# Side-chain requirements of a minibinder against serine acetyltransferase

A loop tryptophan, set among arginines and acidic residues, is the most distinctive feature of this site on serine acetyltransferase. The binder facing it is a helical miniprotein of 69 residues.

Target sequence: MVASRIRDDIAAMRARDPAARSSLEVVLCYPGLHAVWLHRIHHWLWNHRLRLLARVLAHGVRAATGVEIHPGARLGWRVTIDHGMGVVIGETAEVGNDVHLYSGVVLGGVSRKRGKRHPTIEDGVVIGAGAVLLGPIRVGEGARIGAGVVVRTDIPPHTTVVAPSPTIAVNSRTANGR

Starting binder sequence: QDIYSLAFDFIYDFYKENPDYADNPEAEQKFSQVKKDLRAEVLGNPDITEEELRKLFEKKRKKVIKELS

The predicted pose of the binder on its target:
Amino acid sequence: MVASRIRDDIAAMRARDPAARSSLEVVLCYPGLHAVWLHRIHHWLWNHRLRLLARVLAHGVRAATGVEIHPGARLGWRVTIDHGMGVVIGETAEVGNDVHLYSGVVLGGVSRKRGKRHPTIEDGVVIGAGAVLLGPIRVGEGARIGAGVVVRTDIPPHTTVVAPSPTIAVNSRTANGR
Amino acid sequence: QDIYSLAFDFIYDFYKENPDYADNPEAEQKFSQVKKDLRAEVLGNPDITEEELRKLFEKKRKKVIKELS
């Protein structure tokens, strides 16, 4: 674990969250970063034949932070998770540098096959709260994924995905003269 | 397979095979520049093949390793 990497994560979180008032606050009060930092240890254990231990520790971190990161997932530099509650990152997910995830984001698989079955998130991507990305899809560099969208296809670099507008309907009981 | 995305994959695979570099801040900086350079090459030469881009990556990778040693 390199101290410069931790400093970069703190700086990235402060740049991305206007509520962050100091580096000490980020170190102590940002469970999304705690999950990312501890994941680096879990990933090391996973790759050194200590896979059950890695899974047990990741389960403990899920309980403490609300963030579930499978030890097999690969996270790049300056990955930040805002709030974190409900974030799930699957075993074969690949996350590049400078990626920001909001709460409730799911990087999930739909196949029961072994091997690559979770998303690849390239550098500089921002994923809005509650978005669900499924399968071995690729989200290209600098794309922005809107809150609450479900994505099952590749997303080109430097594009924005938004959810469709809601359908608004009048309640039959209140509209029909009760 | 998108040729543009191969720049990400080449560097990802390098770090998977060479984990000591994954936490090296100089390596991160240099390989980030390599990724940008490869992507610029793809944009400037839309007919570039995967084999040609891989050869260019290997040339740049060898230079980076020499600079880090």
């Amino acid at each position: 674990m390199v101290a410069s990497r931790i400093r970069d994560d703190i700086a990235a979180m402060r740049a991305r969250d206007p509520a962050a008032r100091s580096s000490l606050e980020v170190v102590l009060c940002y469970p999304g970063l705690h999950a990312v930092w501890l994941h680096r240890i879990h990933h090391w254990l996973w790759n050194h034949r200590l896979r059950l231990l890695a899974r047990v520790l990741a389960h403990g971190v899920r309980a403490a932070t609300g963030v579930e990161i499978h030890p097999g997932a690969r996270l790049g530099w300056r990955v930040t998770i805002d709030h974190g509650m409900g974030v799930v990152i699957g075993e074969t997910a690949e996350v590049g540098n400078d990626v920001h995830l909001y709460s409730g984001v799911v990087l999930g698989g739909v196949s029961r096959k072994r091997g690559k079955r979770h998303p690849t998130i390239e550098d500089g991507v921002v994923i809005g709260a509650g978005a669900v990305l499924l399968g071995p899809i690729r989200v290209g560099e600098g794309a922005r994924i809107g809150a609450g969208v479900v994505v099952r296809t590749d997303i080109p670099p430097h594009t924005t995905v938004v959810a469709p507008s809601p359908t608004i309907a009048v309640n039959s009981r209140t509209a029909n003269g009760r | 397979q998108d040729i543009y995305s191969l720049a990400f994959d080449f560097i990802y695979d390098f770090y998977k095979e060479n984990p000591d570099y994954a936490d090296n801040p100089e390596a991160e900086q240099k390989f980030s520049q390599v990724k940008k350079d490869l992507r610029a090459e793809v944009l400037g030469n839309p007919d570039i093949t995967e084999e040609e881009l891989r050869k260019l990556f290997e040339k740049k990778r060898k230079k980076v390793i020499k600079e880090l040693s």

All structures and effects on binding described here are computed, and none is measured.

The tryptophan, target W77, meets the binder's second helix and the start of its third. The binder's first helix and the remainder of its third face target loops that carry R74, E94, E122, D123, R138 and E141. Each candidate is made from the current lead, initially the starting binder, and its changes are carried forward only if predicted binding improves.

## The binder's first and third helices

Judged against the current lead, Y12→R + E28→N confers greatly diminished predicted binding. In the lead, binder Y12 rests against target R74 and E94 and hydrogen-bonds to the latter. Binder E28 lies against target W77, forms a salt bridge with R78 and hydrogen-bonds to N97. Asparagine is shorter than glutamate and lacks its charge, so it could not keep that salt bridge. The candidate cannot be placed reliably on the target, however, and this pair alone does not show which change is responsible.

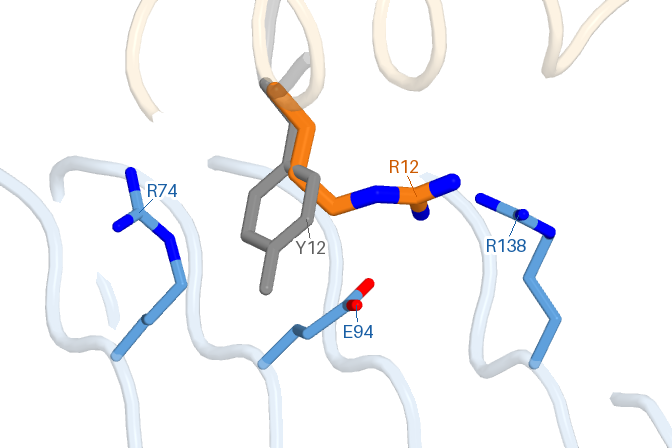
Binder change Y12→R is laid onto the lead's pose near target R74, E94 and R138, with the old side chain in gray, the new one in orange and target residues in blue. Each close-up shows one of several predicted models, with close polar atoms joined by dashes; only those that persist from model to model count as bonds in the text.

The predicted binding verdict for A22→V + R39→Y is much worse. Binder A22 hydrogen-bonds to target W77 through the backbone, while binder R39 forms salt bridges with target E122 and E141. No dependable arrangement emerges for the candidate. Tyrosine cannot supply a positive charge to the glutamates, and a branched valine might crowd the backbone contact, so either change could contribute.

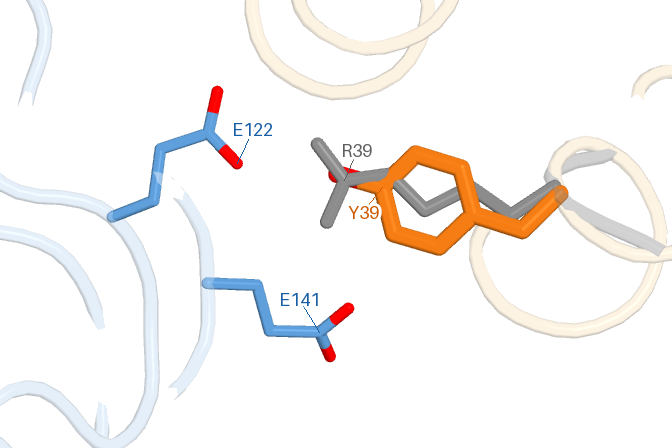
Binder change R39→Y is laid onto the lead's pose beside target E122 and E141.

Here K35→H + R39→F is examined. Modelled binding is sharply diminished by it. In the lead, binder K35 pairs with target D123, alongside the salt bridges from binder R39 to target E122 and E141. The candidate's position on the target is uncertain, but a mostly neutral histidine and a nonpolar phenylalanine would plausibly leave this acidic patch without countercharge.

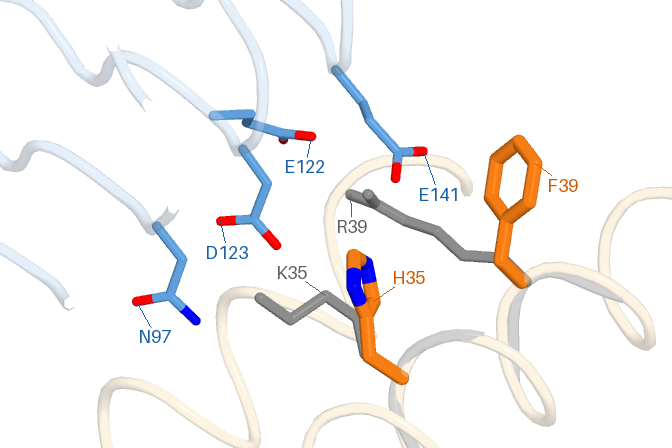
Binder changes K35→H + R39→F are laid onto the lead's pose near target N97, E122, D123 and E141.

Relative to the current lead, F8→M confers essentially no change in predicted binding. The ring of binder F8 sits against target G96, T120 and E122, whereas the methionine lies against target E94 in a shifted pose. Binder Y4 moves its hydrogen bond from target E141 to E122 and replaces binder S5 against target R138. Binder D9 switches its salt bridge from target R138 to R74. The new contacts appear to offset the lost ones, and the lead keeps F8.

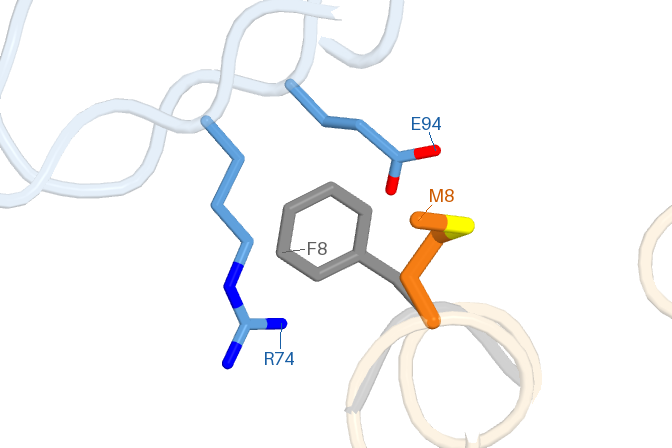
Binder change F8→M is shown near target R74 and E94, with the old binder laid onto the new pose.

For Y12→H + R39→M, the computed verdict is greatly worsened binding. Histidine may be too short to reproduce the contacts of binder Y12 with target R74 and E94. Methionine retains much of the length of binder R39 but none of the charge that suits target E122 and E141. The candidate yields no trustworthy pose. Loss of R39 is common to this and two earlier unfavorable candidates, which implicates the arginine without isolating it.

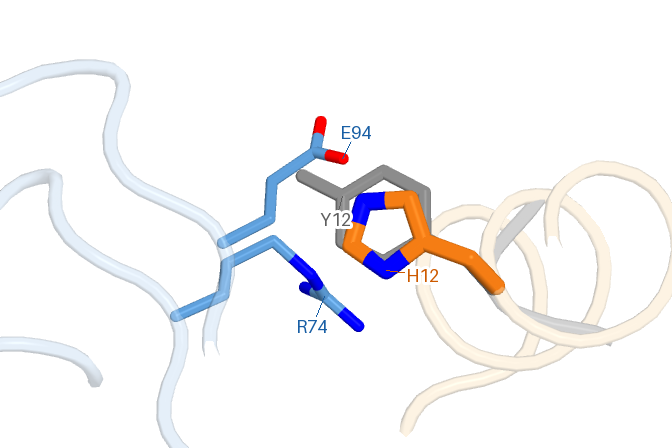
Binder change Y12→H is laid onto the lead's pose beside target R74 and E94.

## The target's N-terminal segment

Here P25→H + G44→K is examined. Predicted binding is enhanced, and this candidate becomes the current lead. Binder P25 contacts only target W77, whereas the histidine keeps that contact, reaches target S4 and hydrogen-bonds to target D8. Binder A22 also gains a backbone hydrogen bond to target R5. Binder position 44 makes no persistent contact as either glycine or lysine. The polar ring reaching the target's helix is the visible explanation, but the gain can be assigned only to the pair.

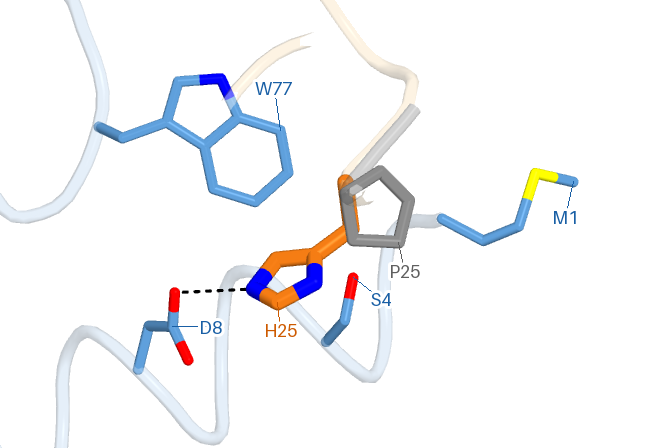
Binder change P25→H is shown with target M1, S4, D8 and W77.

Judged against the current lead, D23→M confers much weaker predicted binding. Binder D23 forms a salt bridge with target R5, while the methionine only grazes target M1, R5 and W77. Binder D9 also comes close to the like-charged target E94. The likely cause is that an ion pair is given up and the nonpolar replacement finds little packing in return.

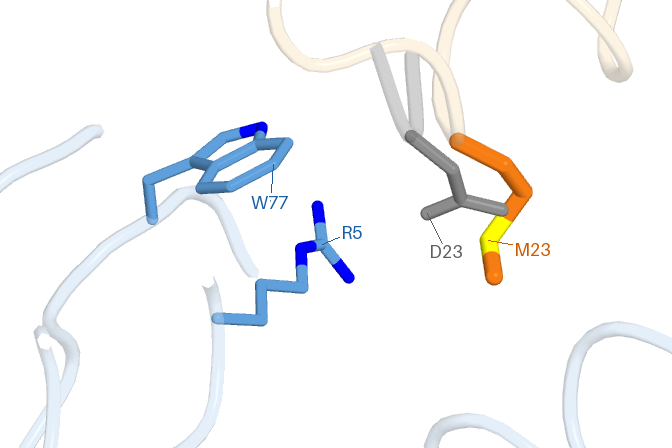
Binder change D23→M is shown with target R5 and W77.

## The first helix and the target loops

The predicted verdict on Y4→L + E28→Y is far worse binding. Binder Y4 hydrogen-bonds to target E141 and leans on target P157, and leucine could offer only the nonpolar part of that role. Tyrosine at binder position 28 puts a bulky, neutral ring where glutamate engages target W77, R78 and N97. Either change could be costly, and the modelled complex is too uncertain to separate them.

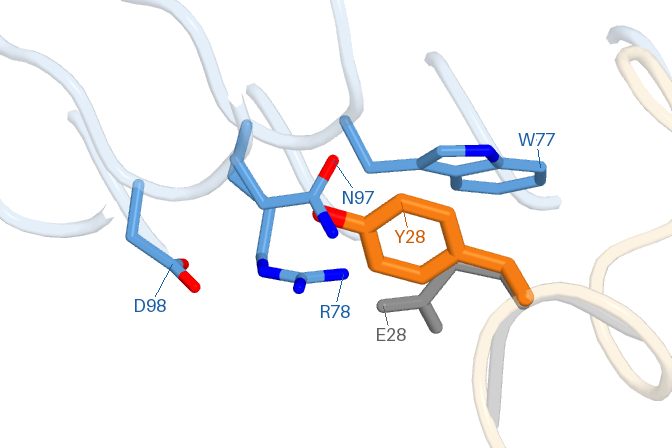
Binder change E28→Y is laid onto the lead's pose near target W77, R78, N97 and D98.

Here F8→R + S32→T is examined. Computed binding is diminished by it. Of the contacts that binder F8 makes with target G96, T120 and E122, arginine retains only the one with E122, and it brings a positive charge near target R138. Binder position 32 merely brushes target N97 before and after. Binder Y4 loses its hydrogen bond to target E141, and binder Y12 its packing against target R74 and E94. New salt bridges from binder K16 to target E94 and from binder K35 to target E141 apparently fail to compensate.

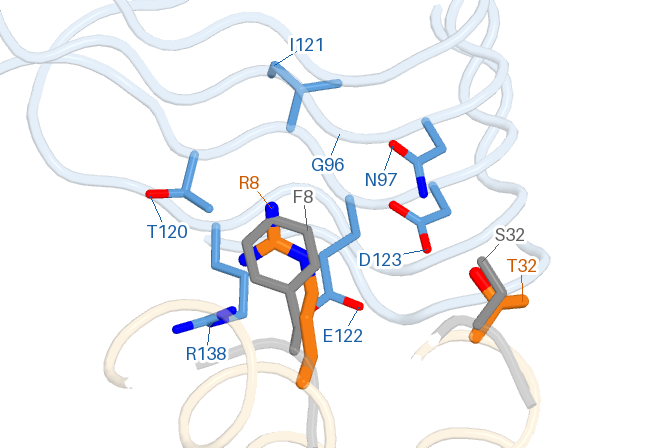
Binder changes F8→R + S32→T are shown with target residues including G96, N97, T120, E122 and R138.

Compared with the current lead, Y12→R alone confers improved predicted binding, and it is carried forward. The tyrosine contacts and hydrogen-bonds to target R74 and E94. The arginine stays against E94 and forms a salt bridge with it. Binder K16 also pairs with target E94, binder K35 with target E141, and binder F8 extends its contact to target D123. Charge pairing at E94 seems to outweigh the new arginine's proximity to target R138. This result points to E28→N as the damaging change in the first candidate, although that candidate derives from a different lead.

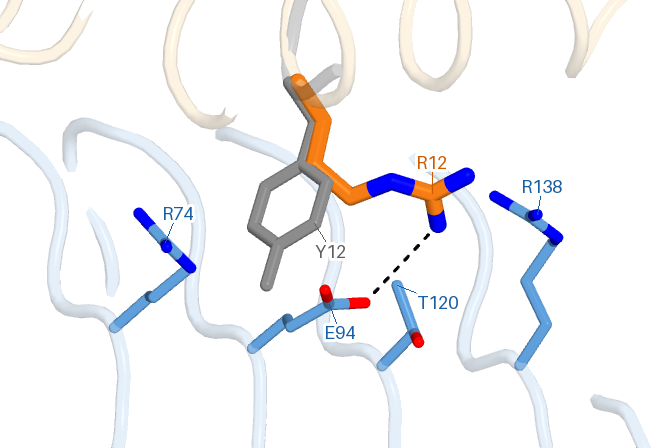
Binder change Y12→R is shown with target R74, E94, T120 and R138.

For Y4→E + K16→Q, the modelled verdict is worsened binding. Glutamate at binder position 4 loses the tyrosine's hydrogen bond to target E141 and scarcely reaches target P157. Glutamine at binder position 16 still lies against target R74 but gives up the salt bridge with target E94. Binder S5 gains a hydrogen bond to target E122, while binder F8 loses contact with target D123 and binder K35 its pairing with target E141. Each change removes a polar interaction, so both may share the cost.

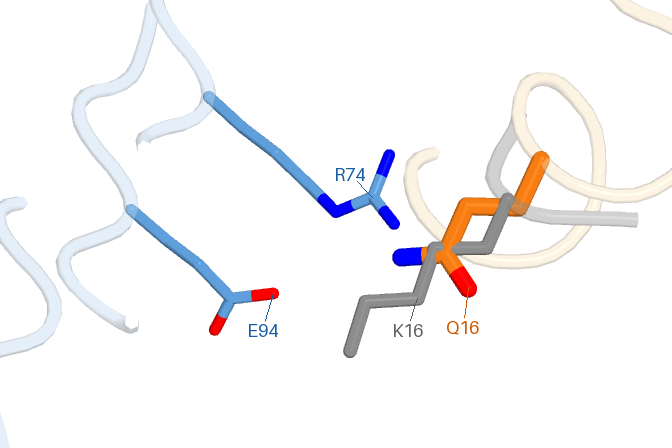
Binder change K16→Q is shown with target R74 and E94.

## The surface around target W77

Here A22→D + E28→G is examined. Binding is predicted to be greatly diminished. Aspartate at binder position 22 keeps the backbone hydrogen bond to target R5, loses the one to W77 and adds a salt bridge with R74. Glycine at binder position 28 hardly meets target W77 and has no side chain to engage R78 or N97. Among the smaller adjustments, binder Y15 replaces binder K16 against target R74. The added ion pair probably cannot repay what is lost around the tryptophan.

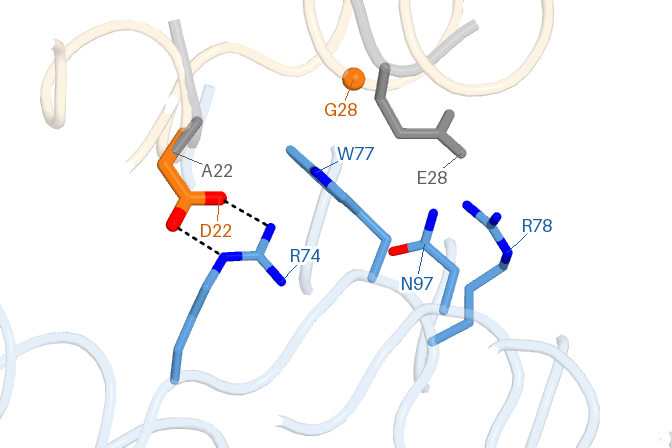
Binder changes A22→D + E28→G are shown with target R74, W77, R78 and N97.

Judged against the current lead, E28→L confers severely diminished predicted binding, and no reliable pose is obtained. Leucine could in principle lie against target W77, but its side chain can neither pair with target R78 nor hydrogen-bond to target N97. This single change isolates binder position 28 and suggests that the carboxylate matters, in agreement with the paired candidates carrying asparagine, tyrosine or glycine there.

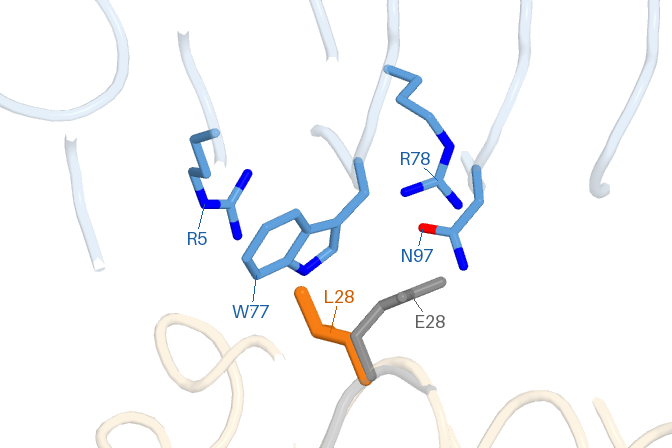
Binder change E28→L is laid onto the lead's pose near target R5, W77, R78 and N97.

The predicted binding verdict for the reversion H25→P is steady, and the lead keeps H25. Proline maintains contact with target W77 but gives up the histidine's contacts with target S4 and D8. These therefore seem dispensable in this lead, and the contacts leave the earlier gain from P25→H + G44→K unexplained. The links from binder F8 to target D123 and from binder K35 to target E141 also lapse without evident cost.

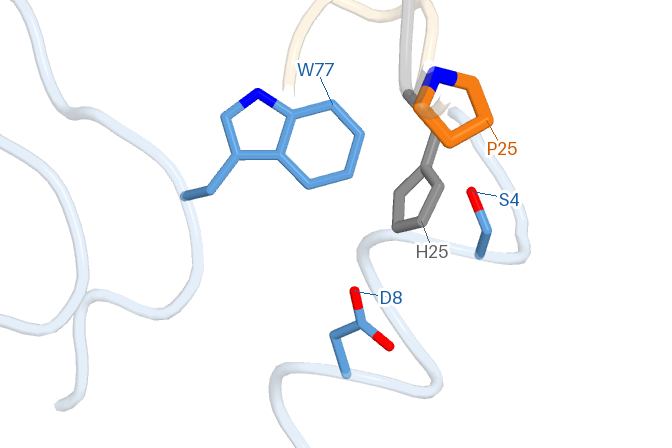
Binder change H25→P is shown with target S4, D8 and W77.

Here D9→N + H25→Y is examined. Predicted binding is diminished by it. The salt bridge from binder D9 to target R138 becomes a hydrogen bond, while tyrosine at binder position 25 contacts target S4, D8 and W77 and preserves the hydrogen bond to D8. Binder S5 gains a hydrogen bond to target E122, and the same links from binder F8 and K35 lapse again. The lost charge at position 9 is the more plausible cause, though the larger ring cannot be excluded.

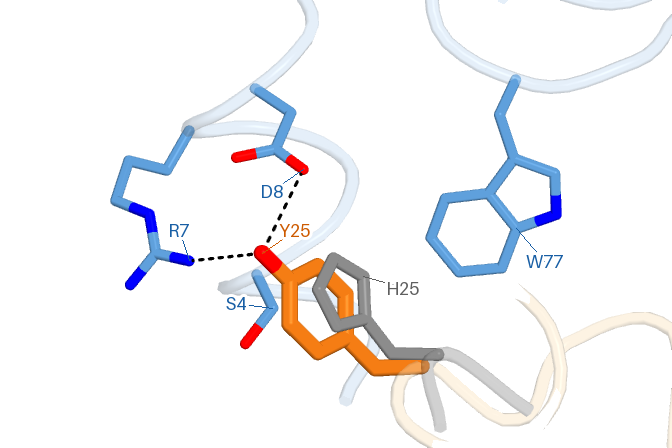
Binder change H25→Y is shown with target S4, R7, D8 and W77.

## The interface as a whole

The best design overall carries Y12→R + P25→H + G44→K. Its predicted binding is far better than that of the starting binder, and its interface is modelled with confidence.

Final binder sequence: QDIYSLAFDFIRDFYKENPDYADNHEAEQKFSQVKKDLRAEVLKNPDITEEELRKLFEKKRKKVIKELS

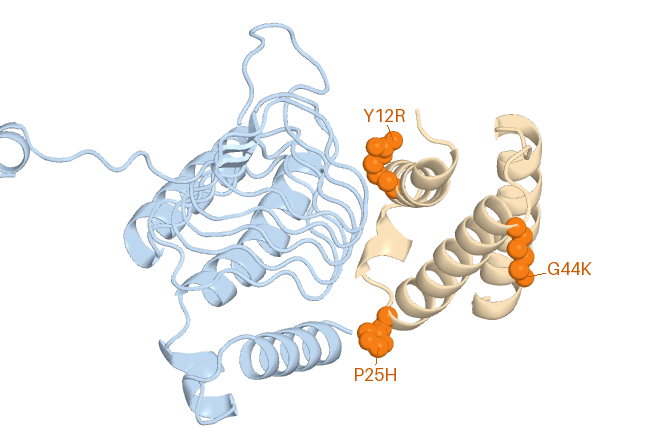
The final complex is shown with the target in pale blue, the binder in pale orange and the side chains that differ from the start as orange spheres.

The predictions favor a binder that matches this site's charges locally. The clearest support, from single changes, is for glutamate at binder position 28 facing target W77, R78 and N97, aspartate at position 23 facing target R5, and arginine at position 12 facing target E94. Paired changes suggest, less firmly, keeping binder K35 and R39 against target E122, D123 and E141, binder K16 against target E94, and binder D9 against target R138.

Among the uncharged contacts, the predictions lean toward tyrosine at binder position 4, where it both packs and hydrogen-bonds, and alanine at position 22, where the contacts run through the backbone. Binder position 8 accepts phenylalanine or methionine, and position 25 histidine or proline. Binder K44 is retained without a defined role. What the predictions most consistently disfavor is replacing an established salt-bridging side chain with a neutral or nonpolar one, most clearly at binder positions 23 and 28.